Biochemist: What is the target, and where does the binder sit?

Structural biologist: It is a DUF2202 domain-containing protein from Bacillota, possibly just one domain of it. The site is a largely helical surface, and the binder is an 88-residue miniprotein. All the structures and binding outcomes here are computed rather than measured.

Biochemist: The target sequence is: MYRNLFQGAYPFDERQTTAEYGAKGALNATSLNLPQMLTYAIQDEYLAQARYRDVLNNFGYVRQFANIQQAELRHIQALLPLFQRYQVPVPADISETFVSTPASVKQAFAGAVQAEIDNISMYNKFLSYMLPKDVRMVFTNLRNASMNHLAAFERGLARDLHE

The starting binder is: MTEEELKKIAEKYKKEIKNLKGKEKIIKPEEPITLDEFFKLSAIFQQYEDGIVNSFVDLEKDKYIIIIYLETDEGEKKLELEFPIKEE

This is the structural model for those sequences.
């Protein structure tokens, strides 16, 4: 009985660490093709959305997290047409398995700052490749959007340090 | 457009946000913008105190979208700008 349940719940998606998921997976890769870049991109947007939702669920309304979590949902939507165009299967969203609840709102801001830095680094790496025009446009926007999110989270972190 | 012209546009919309009667509005400017102008404009909005800026490319509708949240005396207000894409 238990052996069958474990086999049924033992996904072949054994990406249990952040080192192989989203931005960290992309940054650890020695080479990338377009399907891999699309996969890591949407995984990192999934992870950002899940991380920021977790903050809201555990600490209540914080405007940076509320507004930027909504943006991550739309970033996911912005990527989906590229998967269809380039015939890449959309990965299941398992990002919640990688989210750890921060100890405080201050730590939530610090974690968000690092998450946005990693996201920007991932897109900069992708943009060093030869990319179709539509992919390059979407990746450029997502990187630039994360630069704005980084600024908002940095301000939030700075306010916590001065209270 | 020059950076000065982009700053004037941003100030126009900042005033629009602060004068909103409701909590949110969508504006569809007629003048198309390039990817570079889109980035610069969103960055200008992000420099405003307490500003939160979200940006998106809508490939199906050929739009650059900027959503700005600003604190006002009446609480937080939201403006969505939907620009046509200007190809380079």
């Amino acid at each position: 009985m238990y052996r069958n349940l474990f086999q049924g719940a033992y996904p072949f998606d054994e990406r249990q660490t952040t080192a192989e998921y989203g931005a960290k997976g992309a940054l650890n890769a020695t080479s990338l093709n377009l399907p891999q870049m699309l996969t890591y991109a949407i995984q990192d947007e999934y992870l950002a959305q899940a991380r920021y939702r977790d903050v809201l669920n555990n600490f209540g309304y914080v405007r940076q997290f509320a507004n930027i979590q909504q943006a991550e949902l739309r970033h996911i939507q912005a990527l989906l047409p590229l998967f269809q165009r380039y015939q890449v299967p959309v990965p299941a969203d398992i990002s919640e398995t990688f989210v750890s609840t921060p100890a405080s709102v201050k730590q939530a801001f610090a974690g968000a700052v690092q998450a946005e830095i990693d996201n920007i680094s991932m897109y900069n790496k992708f943009l060093s490749y030869m990319l179709p025009k539509d992919v390059r446009m979407v990746f450029t926007n997502l990187r630039n959007a994360s630069m704005n999110h980084l600024a908002a989270f940095e301000r939030g972190l700075a306010r916590d340090l001065h209270e | 457009m020059t950076e000065e012209e982009l700053k004037k546009i941003a100030e126009k919309y900042k005033k629009e946000i602060k004068n909103l009667k409701g909590k949110e509005k969508i504006i569809k400017p007629e003048e198309p913008i390039t990817l570079d102008e889109f980035f610069k404009l969103s960055a200008i909005f992000q420099q405003y105190e307490d500003g939160i800026v979200n940006s998106f490319v809508d490939l199906e509708k050929d739009k650059y979208i900027i959503i700005i949240y600003l604190e006002t005396d009446e609480g937080e207000k939201k403006l969505e700008l939907e620009f046509p894409i200007k190809e380079e």

What does Glu76Tyr do in the binder's fourth strand?

Structural biologist: This mutant is expected to be a much weaker binder. Glutamate forms a salt bridge with target Arg63 and a hydrogen bond with target Asn67. Tyrosine rests against Arg63 and hydrogen-bonds to it, but loses the charge pairing and the Asn67 bond.

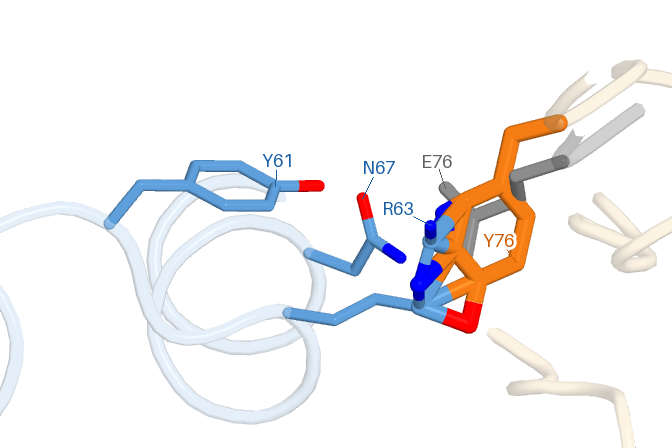
Glu76Tyr near target Tyr61, Arg63 and Asn67, with the old side chain gray, the new one orange and target residues blue. Throughout, dashed lines are the polar contacts of just the one model drawn; a bond that most other predictions lack is treated as absent in the text.

Biochemist: And Glu76Leu?

Structural biologist: It scores far below the working design, still the starting sequence. Leucine makes no lasting target contact, and the pose shifts. Both replacements suggest that the negative charge matters here.

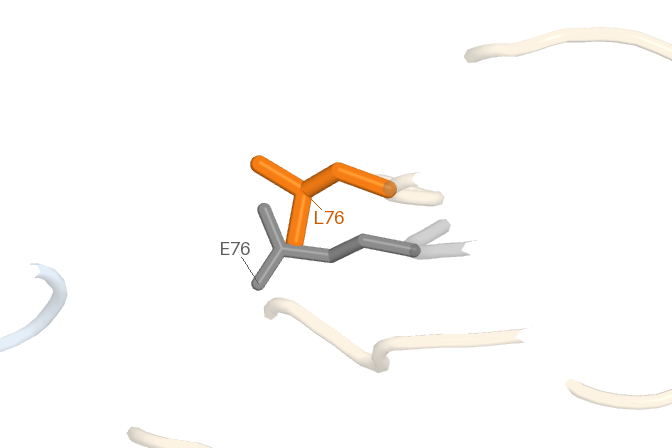
Glu76Leu, with the old binder laid onto the new pose and no target residue near enough to draw.

Biochemist: What about Phe38Leu with Ser42Tyr, in the second helix?

Structural biologist: The pair comes out far behind in the prediction. Leucine only grazes target Asn141, which phenylalanine lies against. Tyrosine trades serine's hydrogen bond to target Asn148 for packing there and a bond to the target's Ala145 backbone. Neither replacement can be blamed separately.

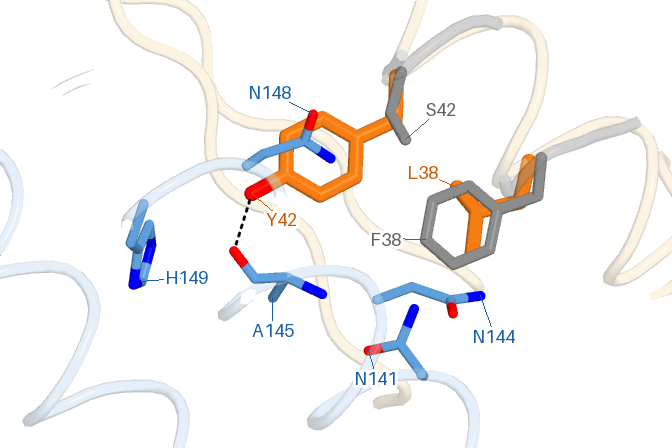
Phe38Leu and Ser42Tyr near target Asn141, Ala145 and Asn148.

Biochemist: How does Glu60Arg fare, in a loop?

Structural biologist: It is predicted to impair binding severely. Glutamate only brushes target Pro81, and the mutant cannot be placed reliably, so contacts offer no explanation. Added positive charge might suit this arginine-rich site poorly.

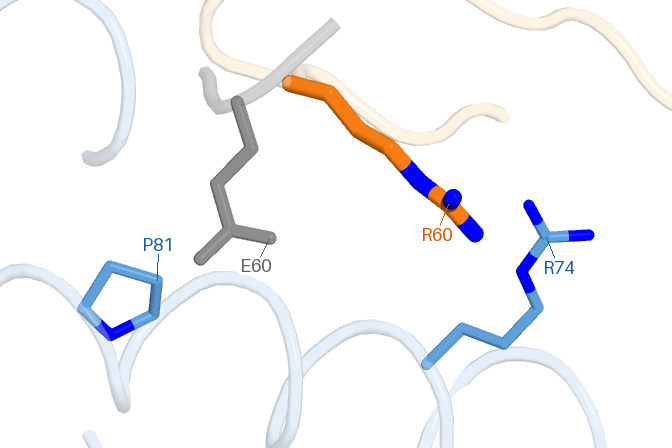
Glu60Arg laid onto the earlier design's pose, near target Arg74 and Pro81.

Biochemist: And Leu59Phe with Ile67Glu?

Structural biologist: They score about level with the working design. The loop phenylalanine adds target Met137 to leucine's contact with target Val138, and the third-strand glutamate pairs with target Arg74, which isoleucine scarcely reaches. Binder Ser55 loses its hydrogen bond to target Asn141, perhaps offsetting those gains.

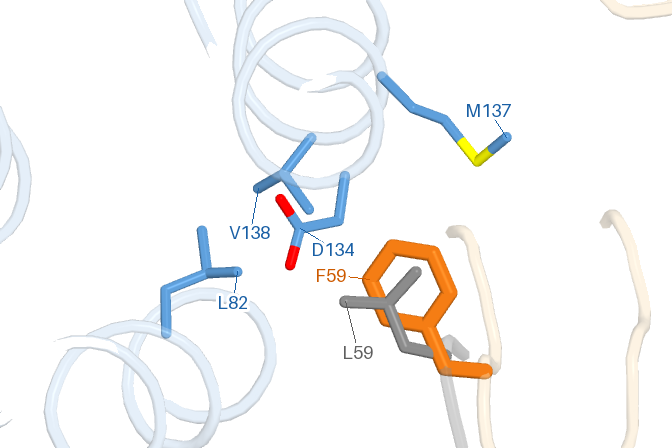
Leu59Phe near target Leu82, Asp134, Met137 and Val138.

Biochemist: What does Ile52Leu do in the second strand?

Structural biologist: Predicted binding is essentially unchanged. Isoleucine nestles against target Arg63, Gln64, Asn67 and Ile68. Leucine, the same size, keeps all but Ile68, which seems sufficient.

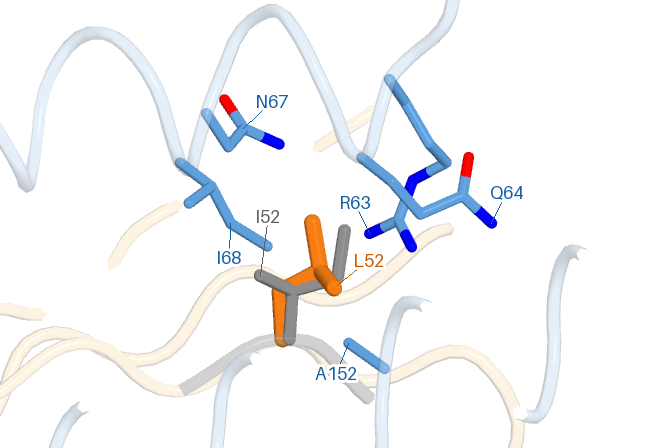
Ile52Leu near target Arg63, Gln64, Asn67 and Ile68.

Biochemist: And Ile52Trp?

Structural biologist: This one is expected to be a far weaker binder. Tryptophan keeps isoleucine's partners and adds target Ala152, but binder Phe39 loses target Asn144, and binder Gln46 loses target Ala151 and Arg155. The bulky ring probably unsettles the binder's helix.

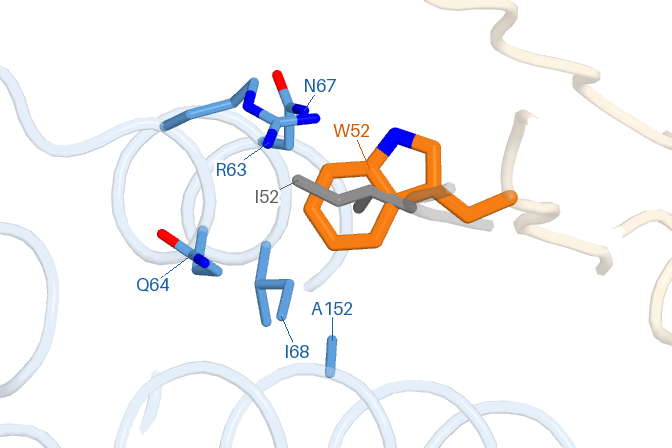
Ile52Trp near target Arg63, Asn67, Ile68 and Ala152.

Biochemist: What about Gln47Glu with Ser55Ala?

Structural biologist: That mutant comes out behind in the prediction. The helix position loses its faint contact with target Arg155. In the strand, alanine lacks both serine's hydrogen bond to target Asn141 and its backbone bond to target His75. Those losses are a plausible cause, though the replacements aren't separated.

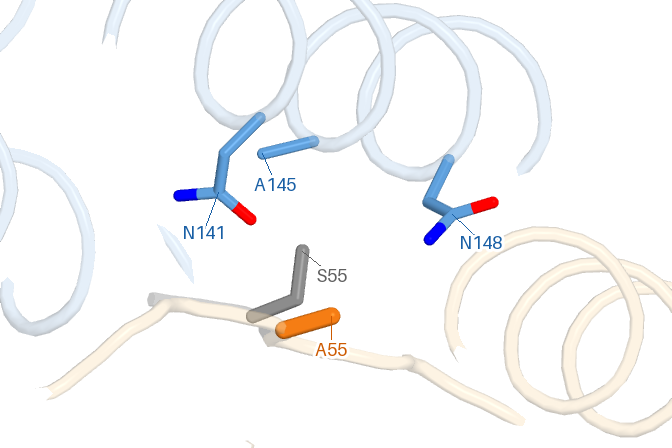
Ser55Ala near target Asn141, Ala145 and Asn148.

Biochemist: And Asn54Tyr, in the second strand?

Structural biologist: It scores far below the working design. Asparagine hydrogen-bonds to target His149 and the target's Asn67 backbone. Tyrosine keeps the contact with target Ala71 and adds target Gln70, but makes neither bond, suggesting that a large ring fits this polar spot poorly.

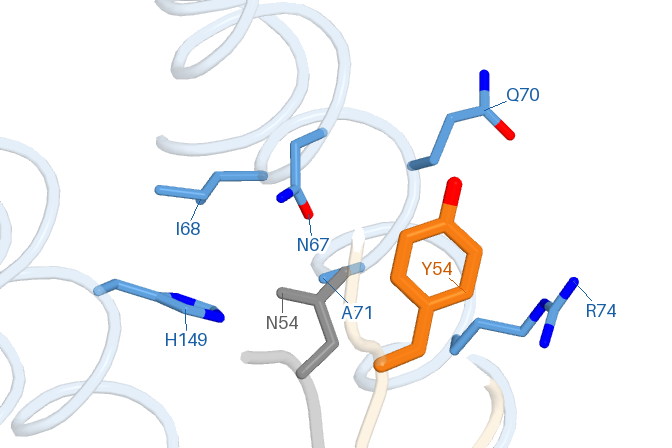
Asn54Tyr near target Asn67, Gln70, Ala71 and His149.

Biochemist: How about Gln46Tyr, in the second helix?

Structural biologist: The replacement is predicted to impair binding greatly. Glutamine lies against target Asn148 and Ala151, with a backbone bond to target Arg155. Tyrosine instead meets target Asn144, Ala145 and Asn148, and binder Asp50 loses its backbone bond to target Arg63. The ring apparently changes how the helix sits.

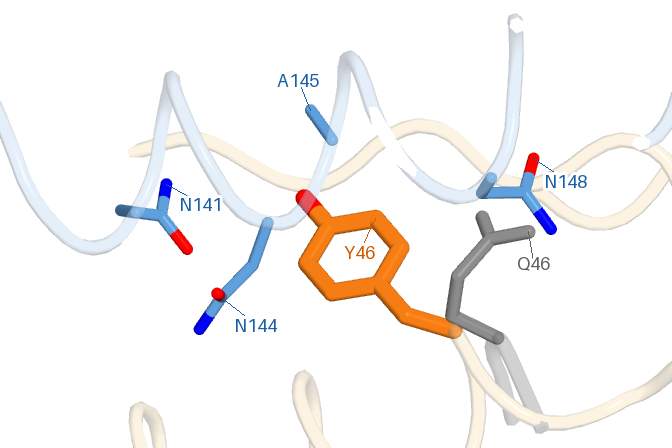
Gln46Tyr near target Asn144, Ala145 and Asn148, with the old binder laid onto the new pose.

Biochemist: And Ala43Thr, in the same helix?

Structural biologist: This mutant is expected to be a stronger binder, and becomes the working design. Alanine and threonine both just skim target Asn148, so the contacts don't explain the gain.

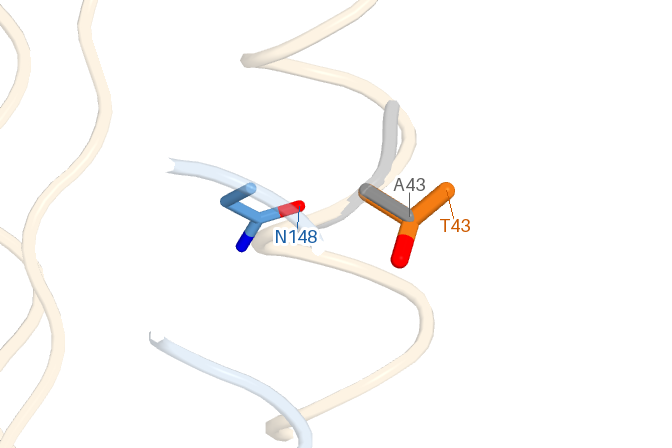
Ala43Thr near target Asn148.

Biochemist: What does Val53His do in the second strand?

Structural biologist: It comes out far behind the new working design in the prediction. Both residues hardly reach target Asn148 and His149, but binder Ser42, Ser55 and Glu76 lose bonds to target Asn148, His75 and Arg63, respectively. The damage looks indirect.

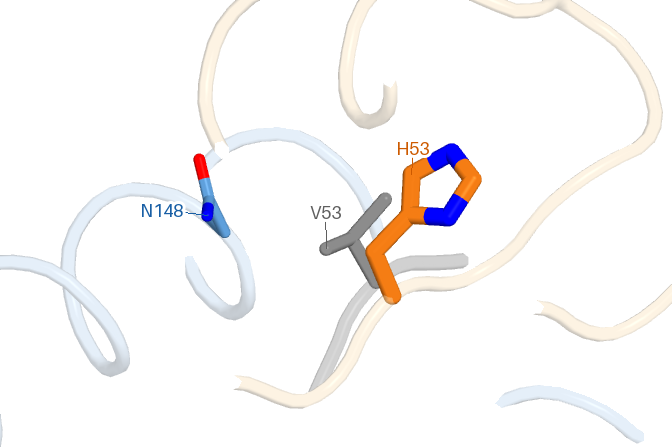
Val53His near target Asn148.

Biochemist: And Phe56Glu, along that strand?

Structural biologist: It scores below the working design. Glutamate keeps phenylalanine's contact with target Arg74 and adds a salt bridge. However, binder Leu35, Phe39 and Ser42 lose target Thr140, Met147 and Asn148, respectively, which may outweigh the new pairing.

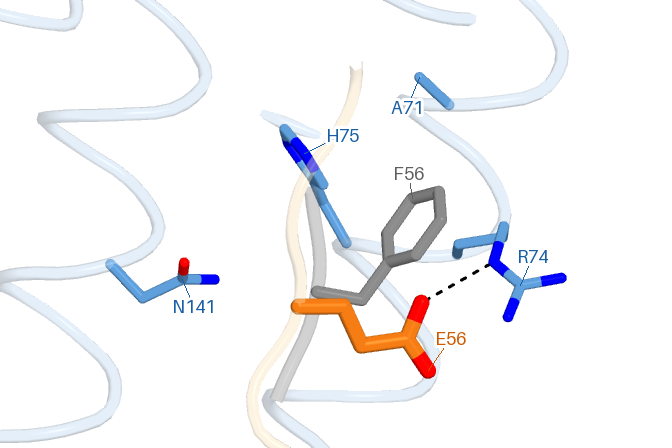
Phe56Glu near target Ala71, Arg74 and His75.

Biochemist: What about Glu71Gln, in the third strand?

Structural biologist: Predicted binding stays about the same. Glutamine still rests on target Arg63 but gives up the salt bridge, so that particular charge appears dispensable.

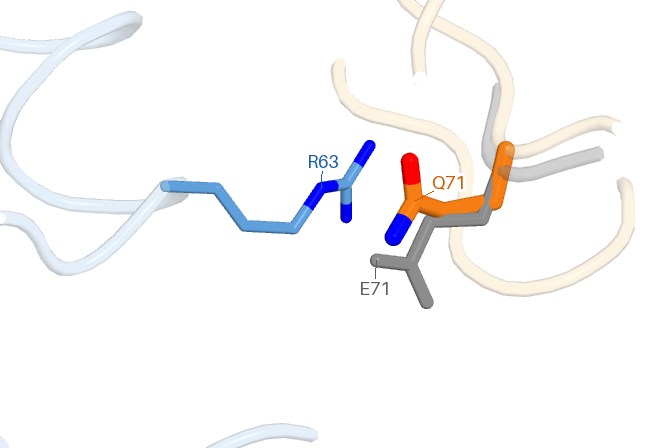
Glu71Gln near target Arg63.

Biochemist: And its neighbor, Leu70Tyr?

Structural biologist: That is expected to be a weaker binder. Either residue only grazes target Arg63, but binder Glu71 stops packing against that arginine, perhaps because the ring disturbs the strand.

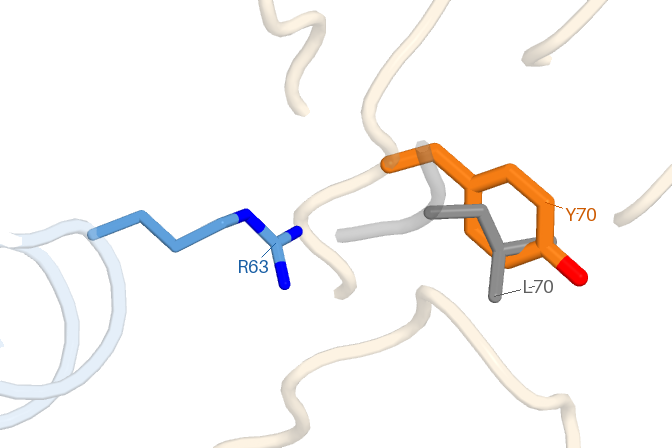
Leu70Tyr near target Arg63.

Biochemist: How does Val57Met fare, in the second strand?

Structural biologist: It is predicted to impair binding. Valine contacts target Met137 and Asn141, and methionine adds target Val138 and a backbone bond to Asn141. Yet binder Phe38 loses its hold on Asn141, possibly crowded out by the longer side chain.

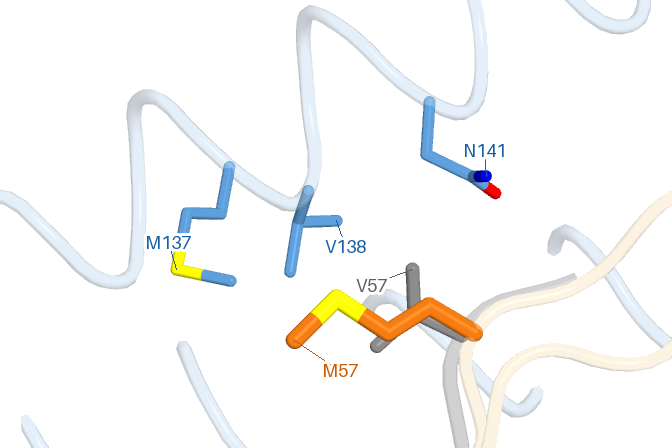
Val57Met near target Met137, Val138 and Asn141.

Biochemist: And Asp50Gly with Phe56Ala?

Structural biologist: Together they come out ahead in the prediction, and both join Thr43 in the working design. The loop glycine keeps the backbone bond to target Arg63 but drops aspartate's salt bridge with target Arg159. Alanine gives up most of the contact with target Arg74. Meanwhile, binder Leu59, Ile67 and Ile85 gain contacts with target Arg85, Arg74 and Met137, respectively. Smaller residues may let the binder settle better, but neither can take the credit alone.

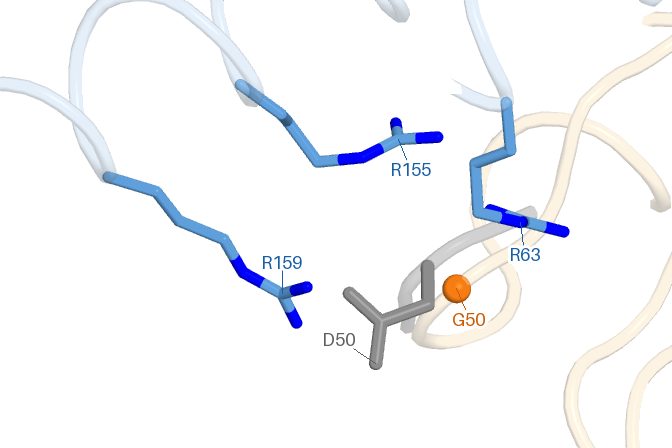
Asp50Gly near target Arg63, Arg155 and Arg159.

Biochemist: What does Asn54Asp do?

Structural biologist: It is predicted to improve binding and is kept. Aspartate loses the bond to the target's Asn67 backbone, retains target Ala71 and His149, and gains a hydrogen bond to target His75 and a salt bridge with target Arg74, which binder Glu80 relinquishes. Unlike tyrosine, it preserves asparagine's compact shape, and its charge probably suits these neighbors.

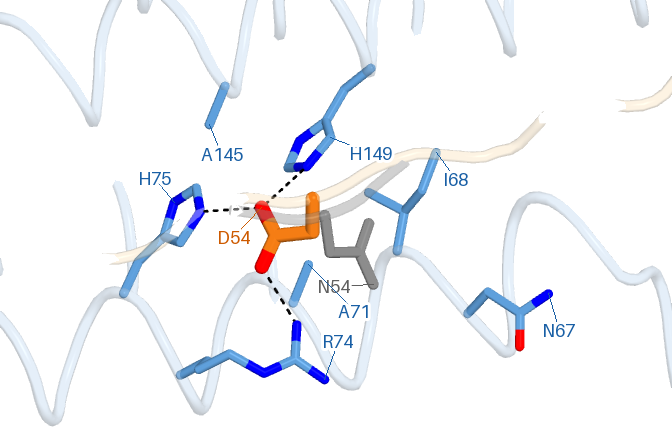
Asn54Asp near target Ala71, Arg74, His75 and His149.

Biochemist: Which design is best overall?

Structural biologist: The one carrying Ala43Thr, Asp50Gly, Asn54Asp and Phe56Ala. It is expected to be a much stronger binder than the start, and its interface is predicted with confidence.

Its sequence is: MTEEELKKIAEKYKKEIKNLKGKEKIIKPEEPITLDEFFKLSTIFQQYEGGIVDSAVDLEKDKYIIIIYLETDEGEKKLELEFPIKEE

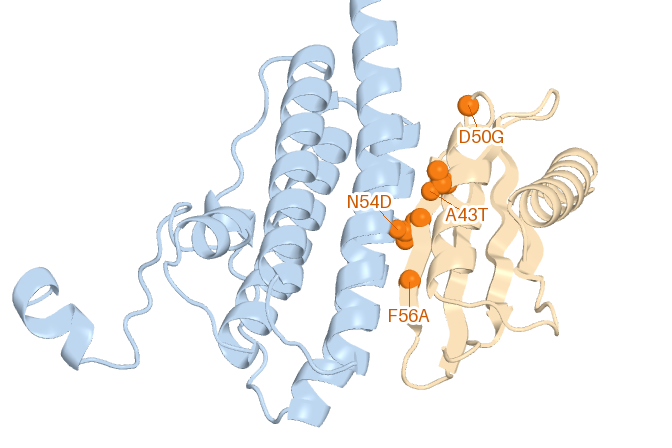
The final complex, with the target pale blue, the binder pale orange and the side chains that differ from the start as orange spheres.

Biochemist: So what does this target want from a binder?

Structural biologist: The predictions favor negative charge in particular places: binder Glu76 against target Arg63, and binder Asp54 among target Arg74, His75 and His149. Salt bridges from binder positions 56 and 71 appear unnecessary.

Along the binder's second strand, they favor isoleucine or leucine at 52, valine at 53 and 57, and probably serine at 55 for hydrogen bonding to target Asn141. The binder's helix meets the target from Thr140 to Arg155 through Leu35, Phe38, Phe39, Ser42 and Gln46. Threonine is preferred at 43, and Gly50 and Ala56 are favored as a pair.

Avoid uncharged residues at binder position 76, arginine at 60, and larger side chains at 46, 52, 53, 54, 57 and 70. In these models, the extra contacts of a bulky residue often come at the expense of the rest of the interface.